Designing a nanobody against a DUF86 domain-containing protein

An aspartate on a helix, with hydrophobic side chains beside it, lies beneath the CDR2 loop of our starting nanobody. It belongs to our target, a DUF86 domain-containing protein from Planctomycetota. Every structure and binding verdict here comes from computation, not experiment.

The target: MNPEDQIRLRHMLDAAMEIQQYAQSSIRQDLNRDKKLVHSLVRLLEIIGKAASQTSKQLRDNVPSIPWPVLIGMRNRLIHAYFSINLDVVWSTSTEDIPPLIEELSKLFNKHYENNQ

The starting nanobody: EVQLVESGGGLVQPGGSLRLSCTASGMGFNIIDMGWYRQAPGNQRELAATITSLGFAKYADSVKGRFTISRDKNTVYLQMNSLKPEDTAVYYCHLRAIDARGIEYPYWGQGTQVTVSS

In silico complex, binder last:
């Protein structure tokens, strides 16, 4: 795994862990009234998508367990056709998809260490 | 009103393959995940596979390495390879949805029969 890919994976993992921390202290209804929380989650999700877009094709081809095209398209997934934030998607992505993403990213760092020769 | 339309079941010899599909329509809410449960006669319904909206899959131990779940928007697919007689069951499409209050609602398809016999 090249150094540039390691940097992008670290950015993704750090952002994902921050999302998980915010989501663990929240309930879905908080998104209806807490604009700071919503903007924080959206920004962190977009950081993940941007970092994913900057990974090499070789990394992405070697790690099919991560849904790279969907992550890269994160911004489009968060926005309704009326250019408003889709709070249900923000919530479900933050609570249901971020934990398995953290798991897969963490495996990559453990696997890299084991195979670093 | 949510509708789940399933297809792809049938009869196959051991070692054969089948591909199930399920399309969700009538949606006014967010889908958390979609998947497949199965139920053999006299048994409880059990998870076979689920996939999140981003594409993270989970599998029952009994099907890992043989079944592959995938999703394209509101359609979920289950590719079943190396089928065994023990895989004989009714396969139910399942989805979980969430509303603005955080309440989760399950929806189930009508089921499609998969029979693996020589």
């Amino acid at each position: 795994m090249n150094p540039e890919d390691q940097i992008r994976l670290r950015h993704m993992l750090d952002a994902a862990m921050e999302i998980q921390q915010y989501a663990q202290s929240s309930i879905r209804q908080d998104l209806n009234r807490d604009k700071k929380l919503v903007h924080s989650l959206v920004r962190l999700l977009e950081i993940i998508g941007k970092a994913a877009s900057q990974t090499s094709k070789q990394l992405r081809d070697n790690v099919p367990s991560i849904p790279w095209p969907v992550l890269i398209g994160m911004r489009n997934r968060l926005i309704h056709a009326y250019f408003s934030i889709n709070l249900d998607v923000v919530w479900s992505t933050s609570t249901e998809d971020i934990p398995p993403l953290i798991e897969e990213l963490s495996k990559l760092f453990n696997k890299h260490y084991e195979n670093n020769q | 009103e949510v509708q789940l339309v399933e297809s792809g079941g049938g009869l196959v010899q051991p070692g054969g393959s089948l591909r199930l599909s399920c399309t969700a329509s009538g949606m006014g809410f967010n889908i958390i995940d979609m998947g497949w449960y199965r139920q053999a006669p006299g048994n409880q319904r059990e998870l076979a596979a689920t996939i999140t909206s981003l594409g993270f899959a989970k599998y029952a131990d009994s099907v890992k390495g043989r079944f592959t779940i995938s999703r394209d928007k509101n359609t979920v697919y289950l590719q079943m390879n190396s089928l065994k007689p023990e895989d004989t069951a009714v396969y139910y499409c399942h989805l979980r949805a969430i509303d603005a209050r955080g309440i989760e609602y399950p929806y189930w398809g009508q089921g499609t029969q998969v029979t693996v016999s020589s």

Numbering runs sequentially along each chain, without an antibody scheme. That aspartate is the target's D97, which takes hydrogen bonds from the binder's T52 and S53. Every substitution is made in the binder, on the running best.

How does L54->V + E104->A bind compared with the starting design? Far more weakly, by prediction. L54 in CDR2 rests against the target's V70, M74, R77, T93 and D97, while the binder's E104 in CDR3 sits near the target's like-charged E96. The variant finds no reliable placement. Removing a repulsion should help, so suspicion falls on the shorter valine, though the pair cannot prove it.

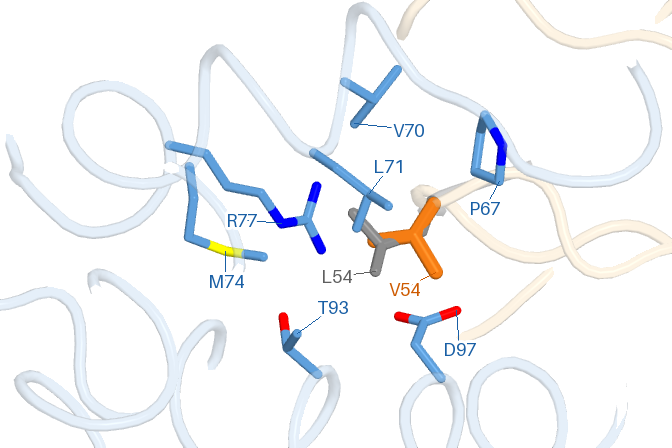
L54->V laid onto the earlier pose near the target's V70, M74 and D97, with the old side chain gray, the new one orange and the target blue. Only one of the repeated predictions is pictured each time, with dashes for its possible hydrogen bonds; only those that persist from model to model count as bonds in the text.

Is N30->V deleterious? Yes, it is predicted to be. In CDR1, N30 hydrogen-bonds to the target's S92 and the backbone of D88. Valine's side chain can make neither bond, which may be why the modelled binding mode becomes uncertain.

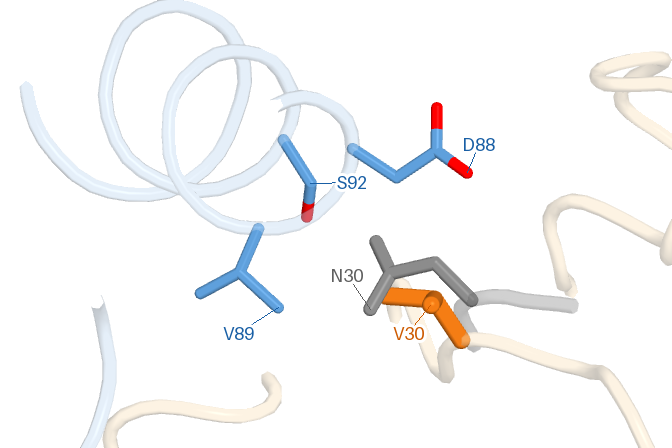
N30->V beside the target's D88, V89 and S92.

What should we expect from L54->F + F56->L? A large drop in predicted binding. F56 in CDR2 lies against the target's P67, D97, P100 and L101. Exchanging the two side chains keeps both hydrophobic, yet leaves no dependable pose, which suggests that shape matters here.

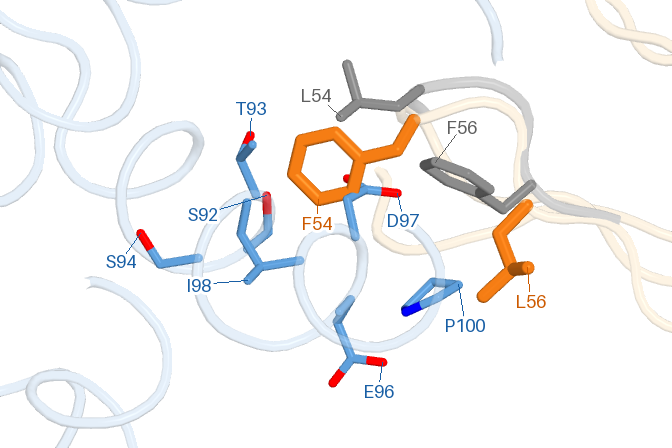
L54->F + F56->L laid onto the earlier pose near the target's T93, D97 and P100.

Any penalty from L54->Q + I98->Y? Yes, a heavy one in the model, with no convincing docking. Glutamine brings a polar amide to leucine's partly hydrophobic seat, and tyrosine adds bulk in CDR3, where I98 only grazes the target's W91. Either could be responsible.

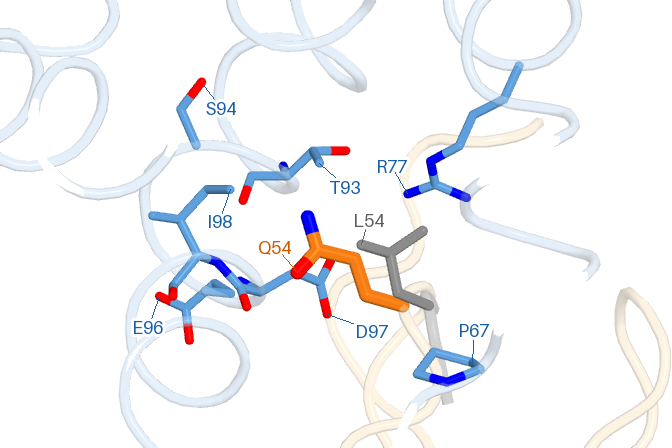
L54->Q laid onto the earlier pose near the target's R77, T93 and D97.

How does I98->L + G102->S compare? It is predicted to bind more tightly. L98 now leans on the target's D88. Also in CDR3, G102 hardly reaches the target's R28, but serine's hydroxyl hydrogen-bonds to both R28 and D88. Elsewhere, N30 trades its earlier bonds for a new one to D88, and S53 loses a bond to the target's R77. The credit cannot be divided, and both substitutions enter the running best.

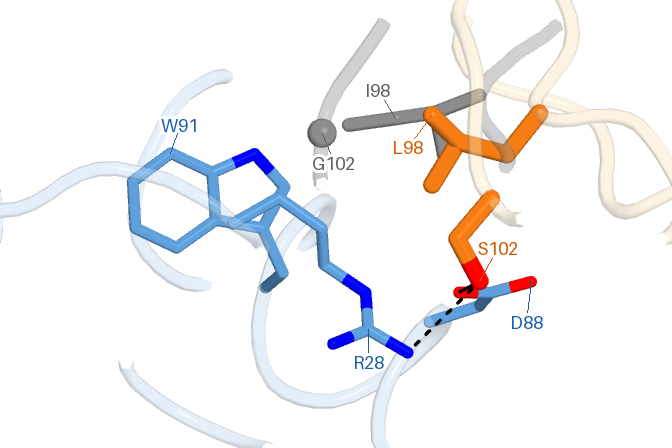
I98->L + G102->S near the target's R28, D88 and W91, with the old binder laid onto the new pose.

Does S53->H + F56->Y harm binding? Yes, severely, says the prediction, and no clear pose remains. S53 by now only brushes the target's R77 and D97. Histidine adds a ring there, and tyrosine adds a hydroxyl to a ring already seated among hydrophobic residues, so either might crowd the interface.

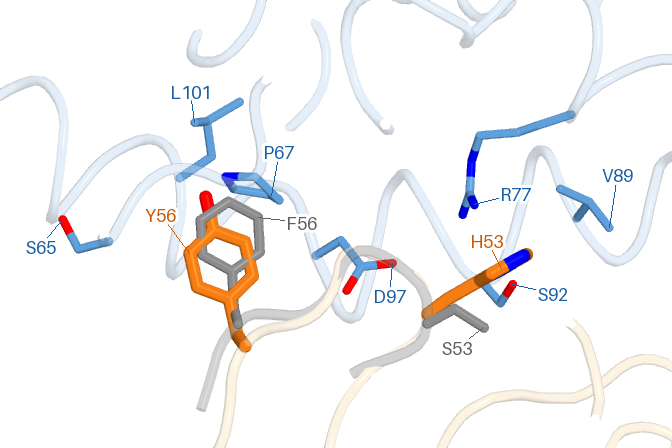
S53->H + F56->Y near the target's P67, R77, D97 and L101.

What is the expected effect of S53->R? Enhanced binding. Arginine reaches the target's V89 and packs against it, although L54 loses touch with the target's R77. No salt bridge appears, so the benefit may come from length or from general attraction to an acidic surface. We carry R53 forward.

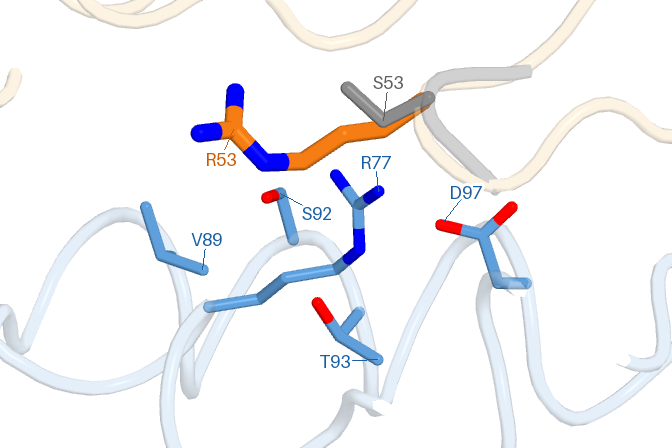
S53->R among the target's R77, V89, T93 and D97.

Is there a cost to R53->E + F56->I? Yes, a large predicted cost, and the pose becomes unreliable. Glutamate replaces the arginine on the target's V89 with a negative charge near D97, while isoleucine removes the ring that covers P67 and P100. Both are plausible causes.

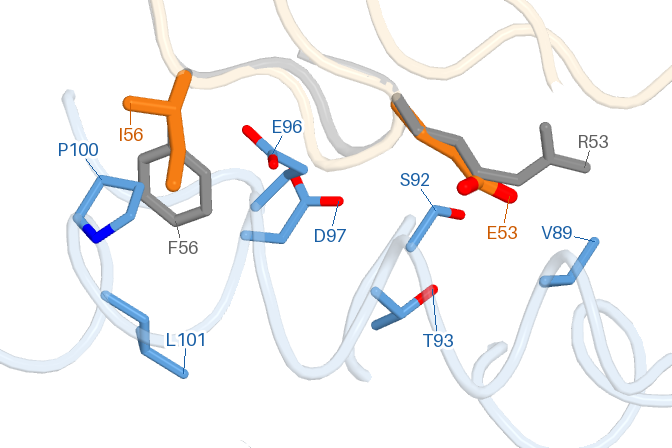
R53->E + F56->I laid onto the earlier pose near the target's V89, D97 and P100.

How does P106->E bind relative to the running best? About equally, in the model. Neither residue at this CDR3 position keeps a contact with the target, and we retain proline.

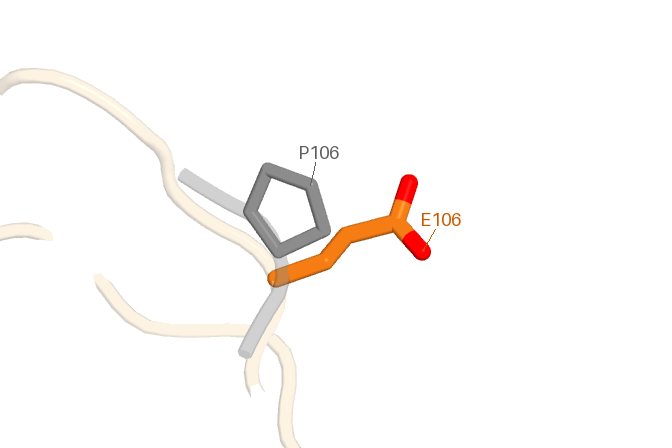
P106->E, with no target residue close enough to draw.

Is R96->I detrimental? Yes, strongly so by prediction. The binder's R96 in CDR3 forms a salt bridge with the target's E96. Isoleucine cannot pair with that charge, and no trustworthy pose survives. Since this substitution comes alone, it is good evidence that the arginine helps anchor the complex.

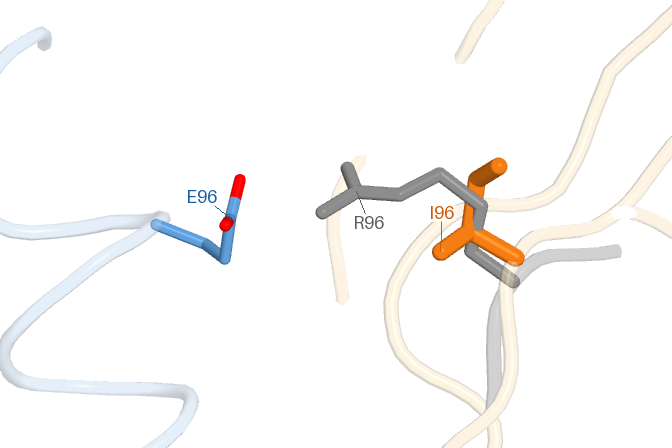
The binder's R96->I opposite the target's E96.

What do we expect from N30->V on the present running best? Stronger binding, as computed. N30 now hydrogen-bonds to the target's N86 and D88, and valine gives up those bonds while packing against D88 and V89. The same substitution was unfavorable earlier, so perhaps the changes in CDR2 and CDR3 have made asparagine's bonds dispensable. V30 is kept.

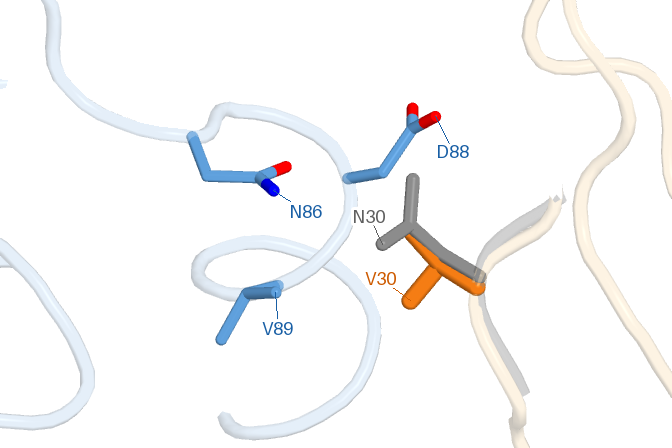
N30->V beside the target's N86, D88 and V89.

Any penalty from G55->L? None is predicted, and no bonus either. This CDR2 glycine skims the target's D97, whereas leucine reaches V70. The added contact brings no clear gain, so glycine stays.

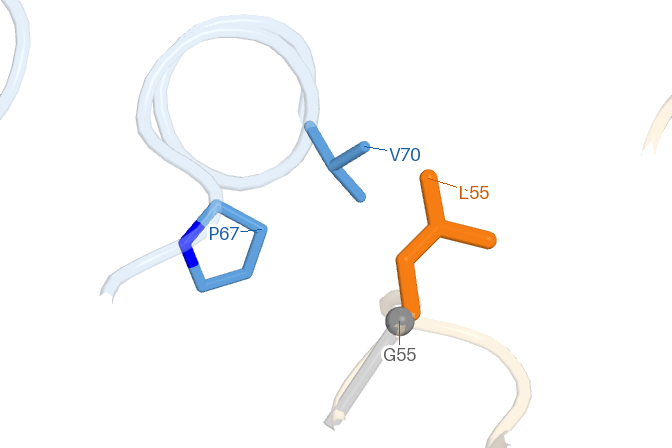
G55->L near the target's P67 and V70.

How does I31->T + F56->A fare? It is predicted to bind far more weakly, with no settled pose. I31 in CDR1 has only a glancing contact with the target's S92. Alanine strips away the ring lying on the target's P67, P100 and L101, which seems the likelier cause.

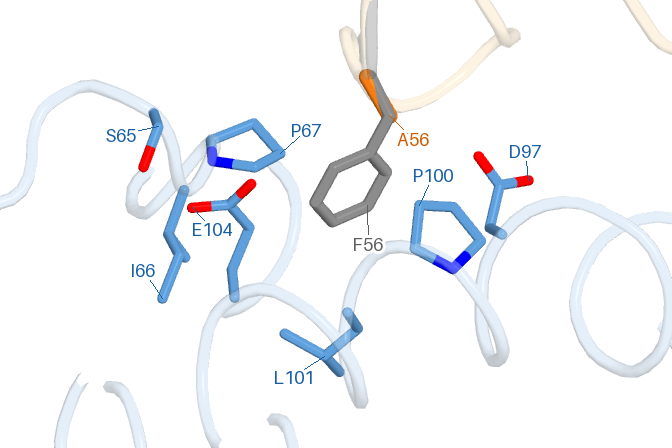
F56->A laid onto the earlier pose near the target's P67, D97, P100 and L101.

Is L54->D + F56->L deleterious? Yes, greatly, in the model. The nanobody adopts a different pose, in which neither position holds on to the target. L54 had packed on the target's V70, T93 and D97, with a backbone hydrogen bond to D97. An aspartate there would probably repel D97, and leucine may cover F56's patch poorly.

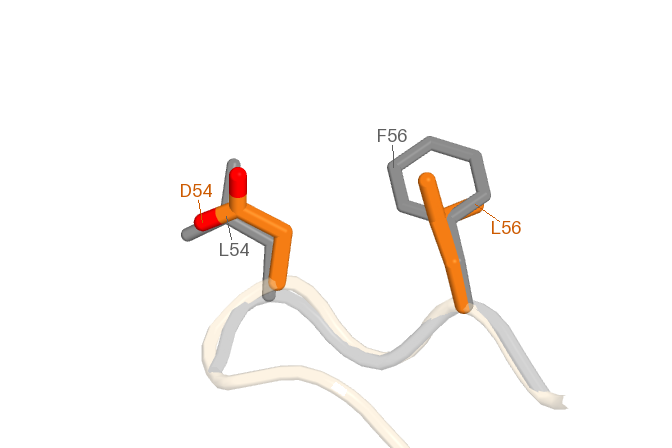
L54->D + F56->L with the old binder laid onto the new pose and no target residue close enough to draw.

What effect is expected from D33->S + L98->F? Improved binding. D33 in CDR1 sits close to the target's E96, and serine removes that like charge without making a lasting contact. F98 extends leucine's contact with the target's D88 to R28 and W91. Meanwhile V30 stops packing on V89, and S102 on R28. Charge relief and the broader ring could each help, and both go forward.

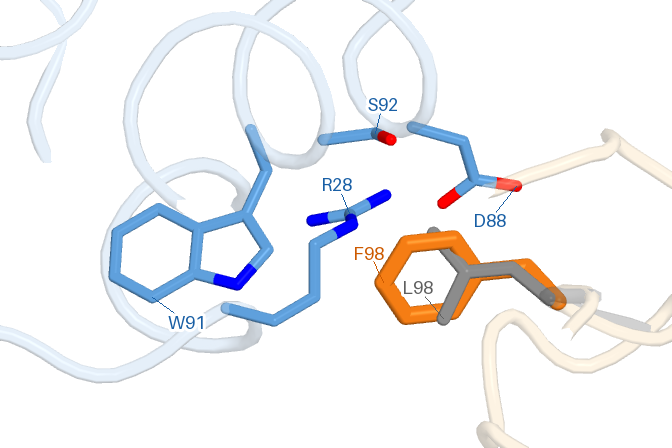
L98->F beside the target's R28, D88 and W91.

Do we pay for F98->L + Y105->E? No, nor do we gain, according to the prediction. Leucine touches only the target's D88, S102 packs on R28 again, and R53 leaves V89. Position 105 in CDR3 has no stable contact either way. This hints that D33->S mattered in the previous design, though Y105->E clouds the comparison. The running best stands.

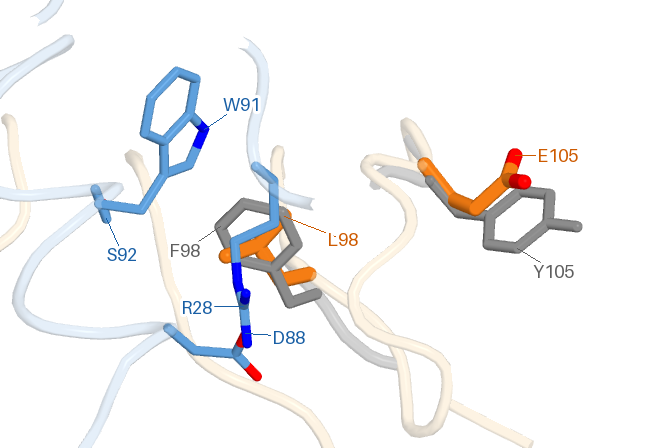
F98->L + Y105->E, shown with the target's R28, D88 and W91.

How does A57->T compare? It is modelled to bind much as the running best does. This CDR2 position makes no sustained contact as either residue, and alanine remains.

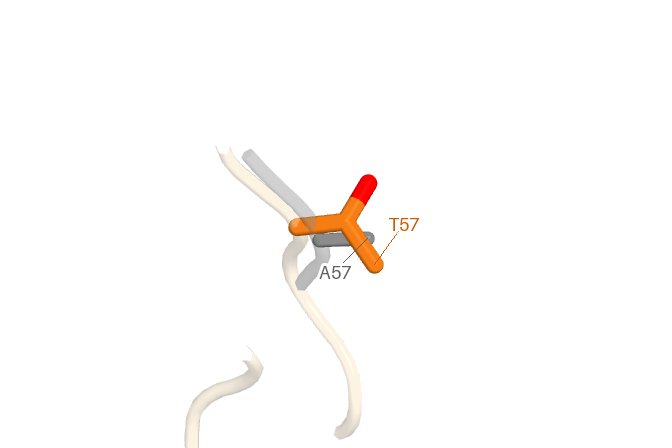
A57->T, with no target residue close enough to draw.

Does R53->K + L54->Y hurt? Yes, predicted binding falls sharply. Yet lysine exchanges the packing on the target's V89 for a salt bridge to D97 and a hydrogen bond to T93. Tyrosine keeps leucine's contacts and adds the target's L71, M74 and R77. These contacts do not explain the loss, though crowding or the burial of polar groups might.

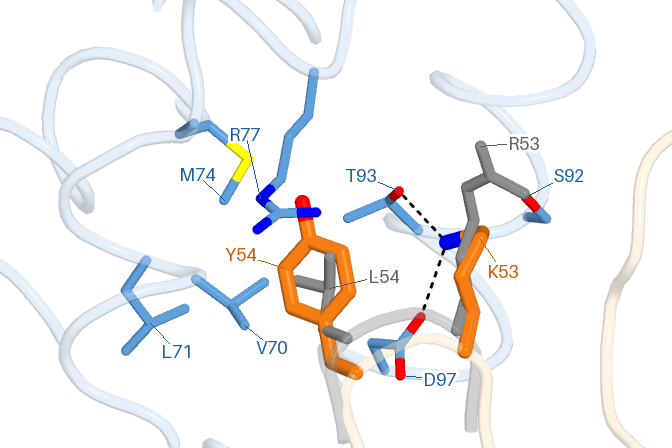
R53->K + L54->Y near the target's L71, M74, R77, T93 and D97.

What is the expected effect of V30->N? Essentially none. Both residues pack on the target's D88, and asparagine restores hydrogen bonds to N86 and D88. Valine's advantage evidently depends on the surrounding sequence, but it stays in place.

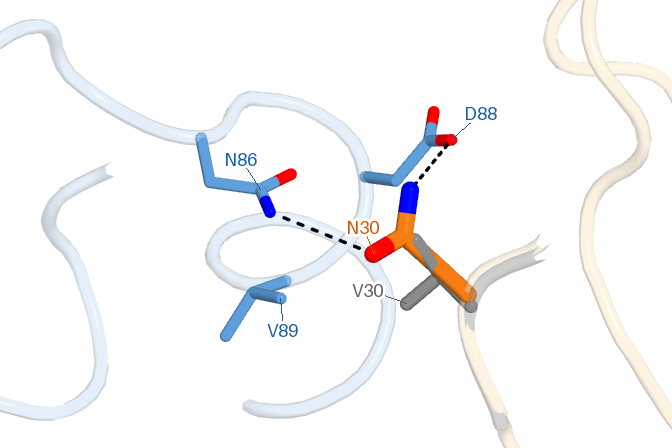
V30->N beside the target's N86, D88 and V89.

The best design overall therefore carries N30->V + D33->S + S53->R + I98->F + G102->S. It is predicted to bind far better than the start, with a confidently modelled interface.

Its sequence: EVQLVESGGGLVQPGGSLRLSCTASGMGFVIISMGWYRQAPGNQRELAATITRLGFAKYADSVKGRFTISRDKNTVYLQMNSLKPEDTAVYYCHLRAFDARSIEYPYWGQGTQVTVSS

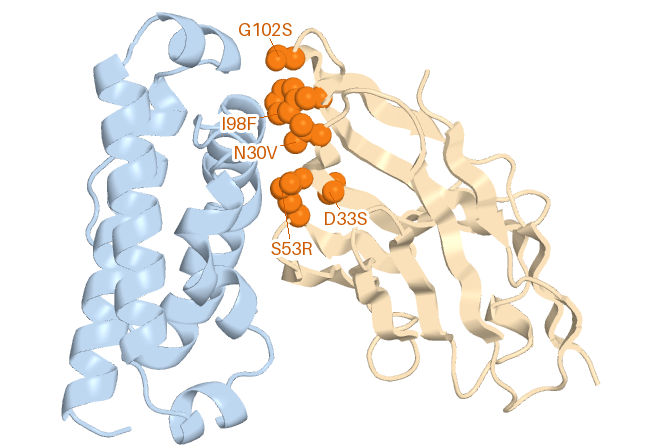
The final complex, with the target pale blue, the binder pale orange and the side chains that differ from the start as orange spheres.

So what does this target want? The predictions favor leucine at binder position 54 against the target's V70 and T93, and phenylalanine at 56 over P67, P100 and L101, with T52 hydrogen-bonding to D97. Every design that alters 54 or 56 fares far worse, although each carries a second substitution. They also favor the binder's R96 paired with the target's E96, I32 packed against that glutamate, and arginine at 53 reaching V89.

Toward the target's R28, D88 and W91, the predictions favor leucine or phenylalanine at binder position 98, together with a hydrogen-bonding serine at 102. Position 30 accepts valine or asparagine in the final setting, and the changes tried at 55, 57 and 106 matter little. The predictions argue against losing the salt bridge, against reshaping the hydrophobic pair in CDR2, and probably against acidic side chains facing the target's E96 and D97.